Client: The target is a bacterial transposase IS200-like domain-containing protein, possibly just one domain of it: MSNIPQRWHEENQWYFVTVVTFGRDPWLREEKNANLLMQCFREERKIHPFRVGALTILPDHWHCILRPLSGHLGKVIGSVKKRMWHQRREHEPKLGEI

The starting nanobody is: QVKLEESGGGSVQAGGSLRLSCAASGHIGRIIESGWFRQVPGKEREGVARIDSGSGSTWYADSVRDRFTISQDNAKNTVYLQMNSLKLEDTAIYYCTLFLRESEGQFIIFDVWGQGTQVTVSS

Where do they meet?

Consultant: Numbering sequentially along each chain, the target offers a helical face with Met38, Arg42, Arg45 and Lys46, beside a strand from Phe50 to Ile57. The binder's CDR3 follows that strand, while CDR1 and CDR2 face the helix. All structures and outcomes here are computed predictions, unconfirmed by experiment.

Client: What does the first round, R101L in CDR3, do?

Consultant: Predicted binding is weaker. Arg101 forms a salt bridge with target Glu31, whereas leucine finds no lasting partner, and binder Phe107 and Ile108 also lose some packing. The starting design remains the parent, the best so far, on which each substitution is made.

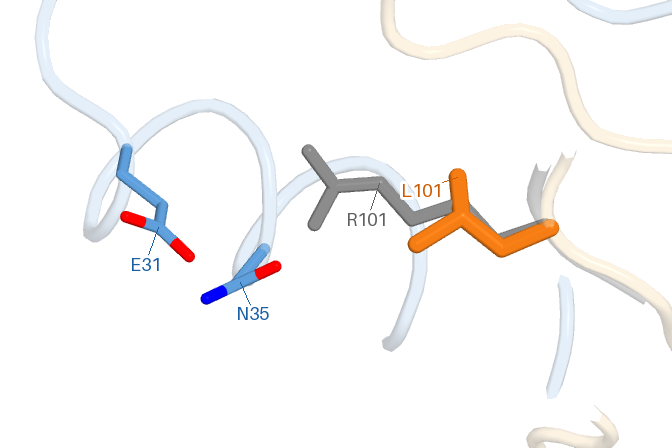
R101L near target Glu31 and Asn35, with the old side chain gray, the new one orange and target residues blue. Dashes in these pictures mark polar contacts in a single prediction; the description keeps to bonds found in a majority of the models.

Client: And E33Y in CDR1?

Consultant: It is far inferior by the score. Glu33 lies against target Arg42 and pairs with its charge. With tyrosine there is no reliably placed complex, perhaps because a neutral ring cannot replace that salt bridge.

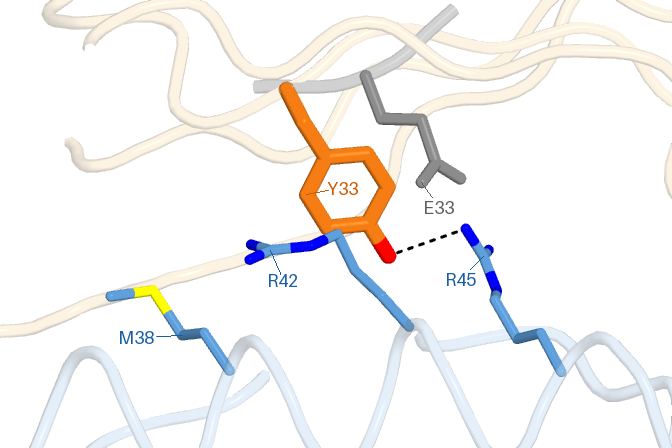
E33Y beside target Met38, Arg42 and Arg45.

Client: What about G105S in CDR3?

Consultant: It is predicted to strengthen binding, so Ser105 enters the parent. Neither residue keeps a contact with the target, leaving the gain unexplained. Serine might restrain the loop more than flexible glycine does.

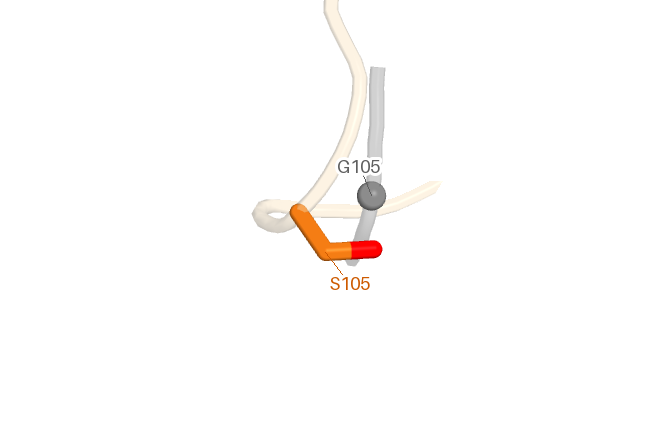
G105S, with no target residue near enough to draw.

Client: How does I109F in CDR3 fare?

Consultant: This is expected to be a stronger binder and becomes the parent. Phenylalanine keeps isoleucine's packing against target Met38 and Leu55 and its backbone hydrogen bond to Leu55, while also reaching Ile57. The ring may fill this hydrophobic patch better. The gain comes despite binder Thr97 and Phe99 losing contact with target Arg45, and binder Arg101 losing its salt bridge.

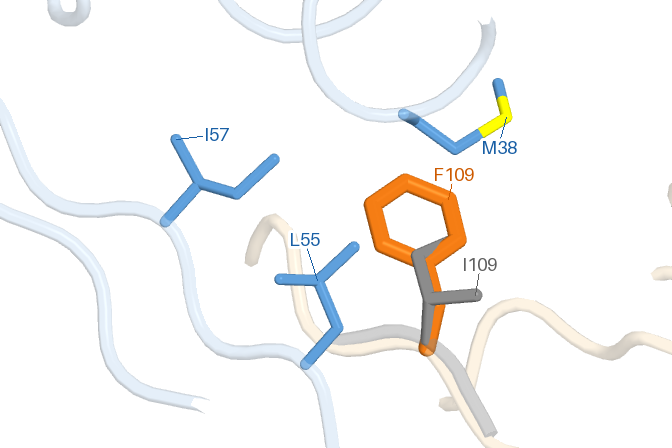
I109F among target Met38, Leu55 and Ile57.

Client: And F109Y at the same position?

Consultant: Predicted binding is about level, so Phe109 stays. Tyrosine retains the contacts with target Met38 and Leu55 but not Ile57, while binder Arg50 picks up target Lys46. That suggests the aromatic ring matters more than touching Ile57.

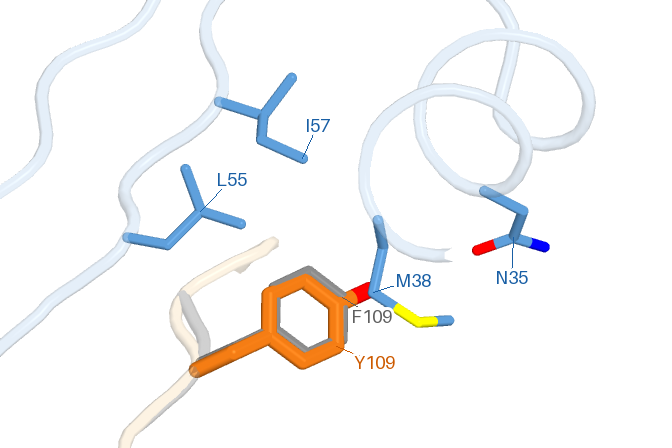
F109Y with target Asn35, Met38, Leu55 and Ile57.

Client: What happens next door, with I108L?

Consultant: The score hardly moves, and the parent stands. Ile108 rests on target Thr56, while leucine only grazes Ala54, Leu55 and Thr56. Binder Asp111 also loses its packing against target Arg51. A snug fit at position 108 seems dispensable.

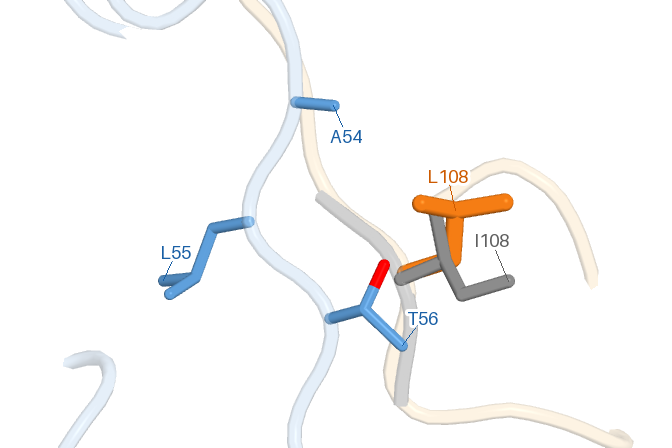
I108L along target Ala54, Leu55 and Thr56.

Client: What comes of D111N in CDR3?

Consultant: It is computed to be highly unfavorable. Asp111 forms a salt bridge with target Arg45, packs against Arg51 and Val52, and hydrogen bonds to the Val52 backbone through both its own backbone and its side chain. Asparagine is nearly the same shape, yet the binder's placement becomes uncertain, which points to the missing negative charge.

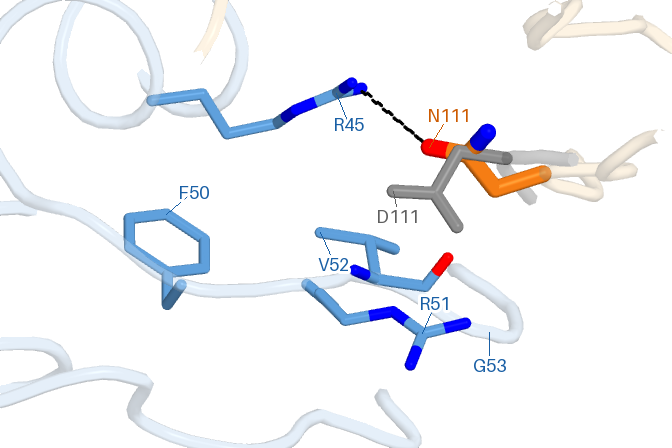
D111N near target Arg45, Arg51 and Val52.

Client: And F107H, earlier in that loop?

Consultant: It is computed to be roughly neutral and is not kept. Both rings lie against target Glu31, Ala34 and Ile57, with a backbone hydrogen bond to Ile57. Histidine adds a hydrogen bond to Glu31, and binder Arg101 regains its salt bridge. These polar contacts may only repay the cost of displacing water.

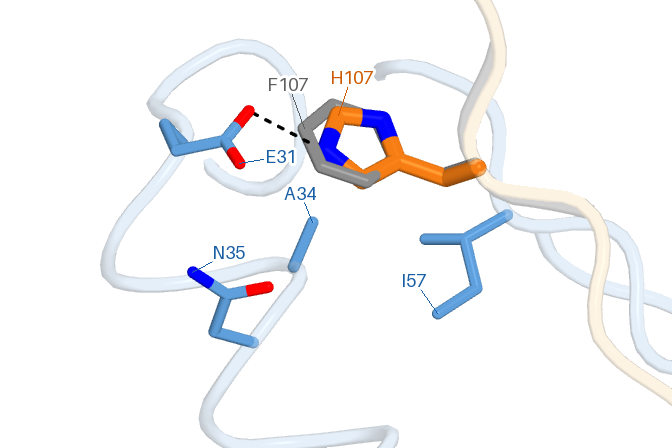
F107H beside target Glu31, Ala34 and Ile57.

Client: How about F107Y?

Consultant: Predicted binding is essentially unchanged, so Phe107 remains. Tyrosine preserves the same packing and backbone bond, though binder Asp111 slips off target Arg51. The position appears to accept several kinds of ring.

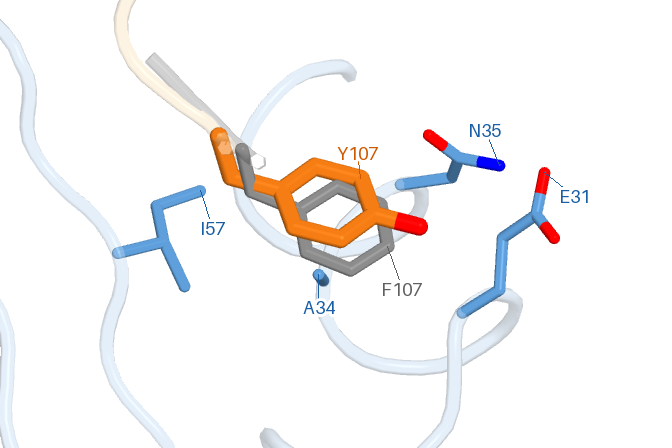
F107Y beside target Glu31, Ala34 and Ile57.

Client: What does the round with D111E show?

Consultant: The substitution is predicted to weaken binding and is dropped. Glutamate keeps the salt bridge to target Arg45, plus packing and a side-chain hydrogen bond with Val52, but loses the backbone pairing with Val52 and the contact with Arg51. Binder Phe99 also leaves target Val52, although binder Phe37 and Phe110 gain contacts. The charge seems to preserve the complex, while the extra methylene probably disturbs the fit along the strand.

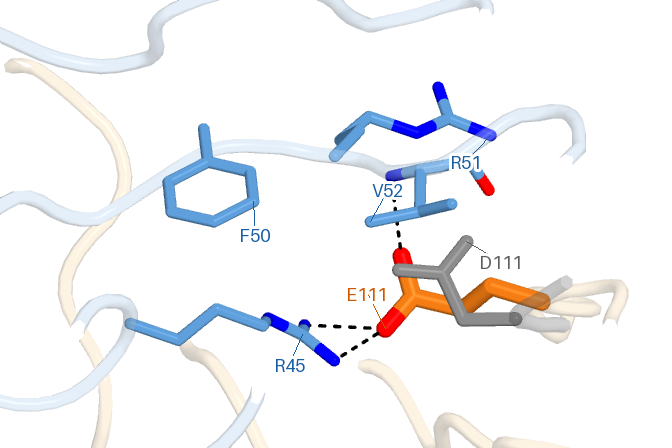
D111E near target Arg45, Arg51 and Val52.

Client: And I108V in CDR3?

Consultant: It is comparable by the score, and the parent keeps Ile108. Valine sits on target Thr56 just as isoleucine does, so the extra carbon apparently contributes little.

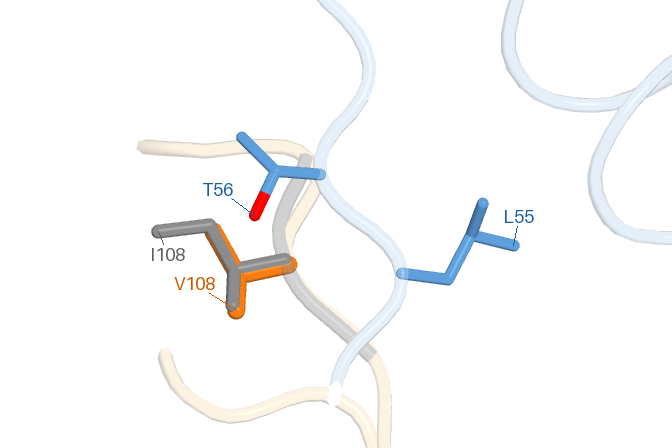
I108V next to target Leu55 and Thr56.

Client: Back in CDR1, what does E33S do?

Consultant: Predicted binding is much weaker. Short, neutral serine cannot reproduce the Glu33 salt bridge to target Arg42, and no dependable binding arrangement emerges. Since a small residue fares like tyrosine, crowding alone is an unlikely explanation.

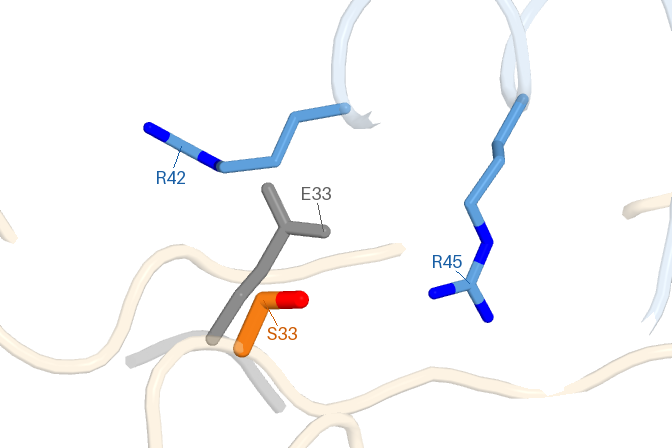
E33S facing target Arg42 and Arg45.

Client: What about R50K in CDR2?

Consultant: It is expected to bind about as well as the parent and is not adopted. Arg50 puts a positive charge close to target Arg45. Lysine adds a hydrogen bond to the backbone of target Arg42 and leans on Lys46, but the like charges remain neighbors.

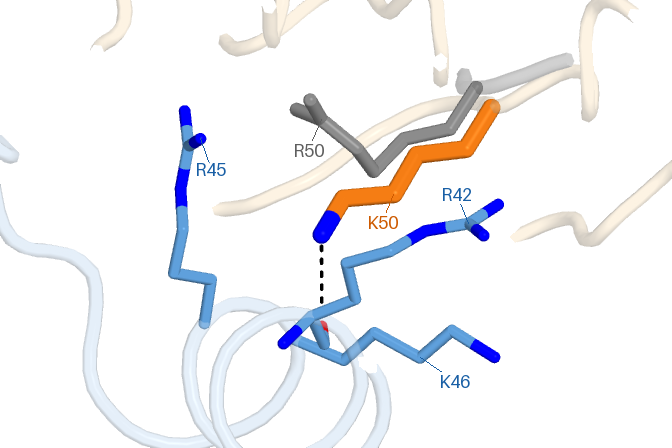
R50K near target Arg42, Arg45 and Lys46.

Client: And E33Q in CDR1?

Consultant: That is predicted to weaken binding sharply, with no trustworthy placement on the target. Glutamine matches glutamate's size and can hydrogen bond, but cannot form the salt bridge with target Arg42. Together with tyrosine and serine, it argues that this position needs its charge.

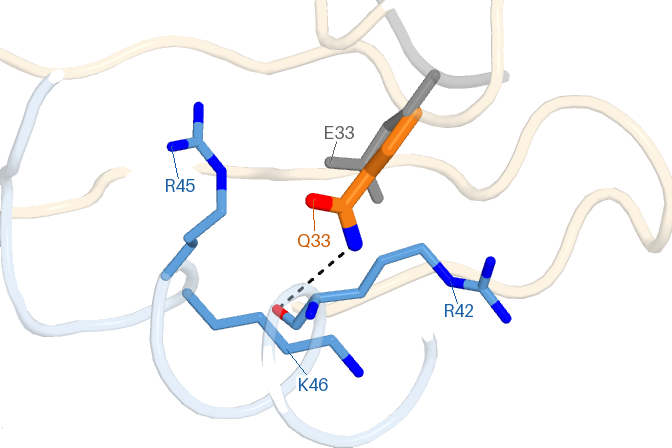
E33Q facing target Arg42, Arg45 and Lys46.

Client: How does D52W in CDR2 turn out?

Consultant: This is expected to be a far weaker binder. Asp52 also forms a salt bridge with target Arg42, and with tryptophan the docking becomes uncertain. Lost charge, added bulk or both could be responsible.

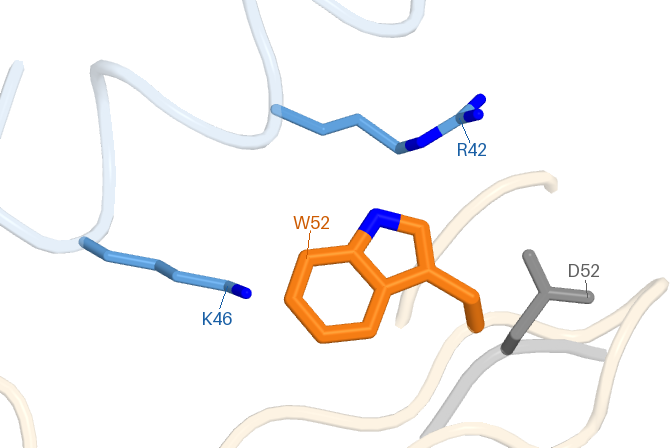
D52W beside target Arg42 and Lys46.

Client: What of F99P in CDR3?

Consultant: By the score it is greatly inferior. Phe99 spans target Met38, Arg42 and Val52, touching both helix and strand. The proline variant has no convincing bound position, plausibly because it removes that broad contact and constrains the backbone near the loop's base.

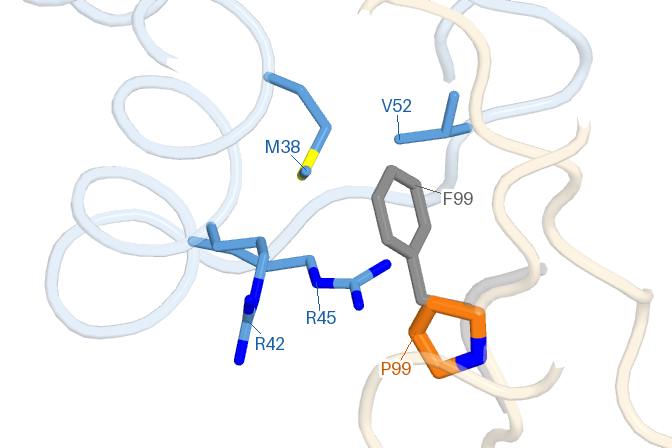
F99P laid onto the earlier design's pose, with target Met38, Arg42, Arg45 and Val52.

Client: And I32L in CDR1?

Consultant: Little changes in predicted binding, so Ile32 stays. Isoleucine touches target Met38 and Arg42. Leucine keeps the former and meets the latter through a backbone hydrogen bond instead, while binder Arg50 gains packing with target Lys46. It looks like an even trade.

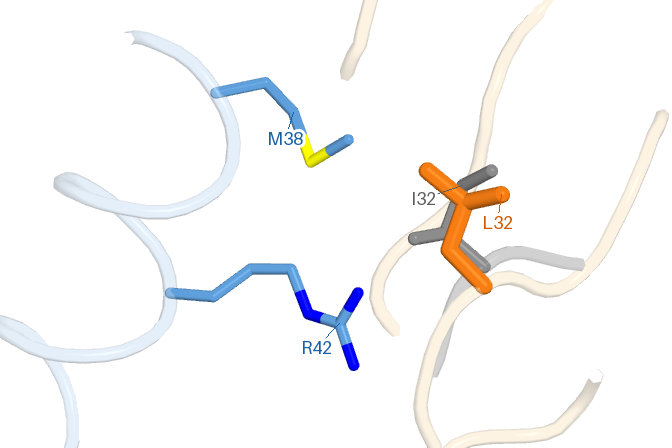
I32L against target Met38 and Arg42.

Client: What does R50P in CDR2 do?

Consultant: It is computed to be favorable and joins the parent. Proline removes the positive charge near target Arg45 and nestles against Lys46. In the binder's framework, Phe37 gains packing against both of those residues, and Gly47 forms a backbone hydrogen bond with target Lys46. Lysine at position 50 also touches Lys46, without benefit, so relief of repulsion and a closer framework fit are the likelier causes.

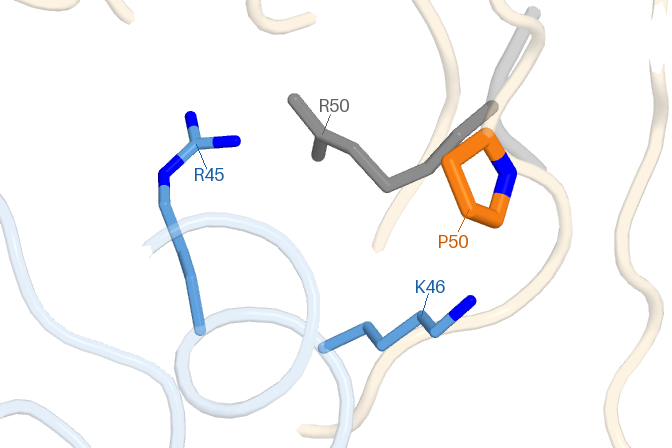
R50P beside target Arg45 and Lys46.

Client: Which design is best overall?

Consultant: The one carrying R50P/G105S/I109F, whose predicted binding is far stronger than the starting design's, with a confidently modelled interface: QVKLEESGGGSVQAGGSLRLSCAASGHIGRIIESGWFRQVPGKEREGVAPIDSGSGSTWYADSVRDRFTISQDNAKNTVYLQMNSLKLEDTAIYYCTLFLRESESQFIFFDVWGQGTQVTVSS

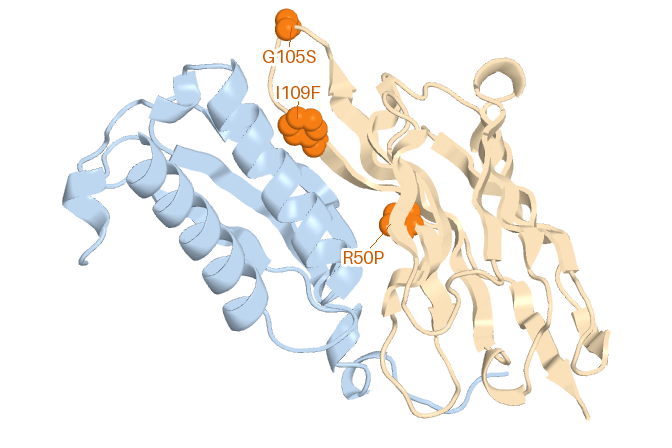
The whole final complex, with the target pale blue, the binder pale orange and side chains that differ from the start as orange spheres.

Client: So what does this target want from a binder?

Consultant: The predictions favor acidic side chains facing target Arg42 and Arg45: binder Glu33, Asp52 and Asp111, with aspartate preferred to glutamate at 111. They favor a CDR3 whose backbone pairs with the target strand at binder positions 107, 109 and 111, with aromatic rings at 99 and 109 around target Met38. Uncharged proline suits binder position 50, and serine suits 105 for reasons the contacts leave open. The similar side chains tried at 32, 107 and 108 make little difference.

The predictions disfavor neutralizing those acids, keeping a positive charge at 50, putting proline at 99, or trading binder Arg101 for leucine, at least in the starting design.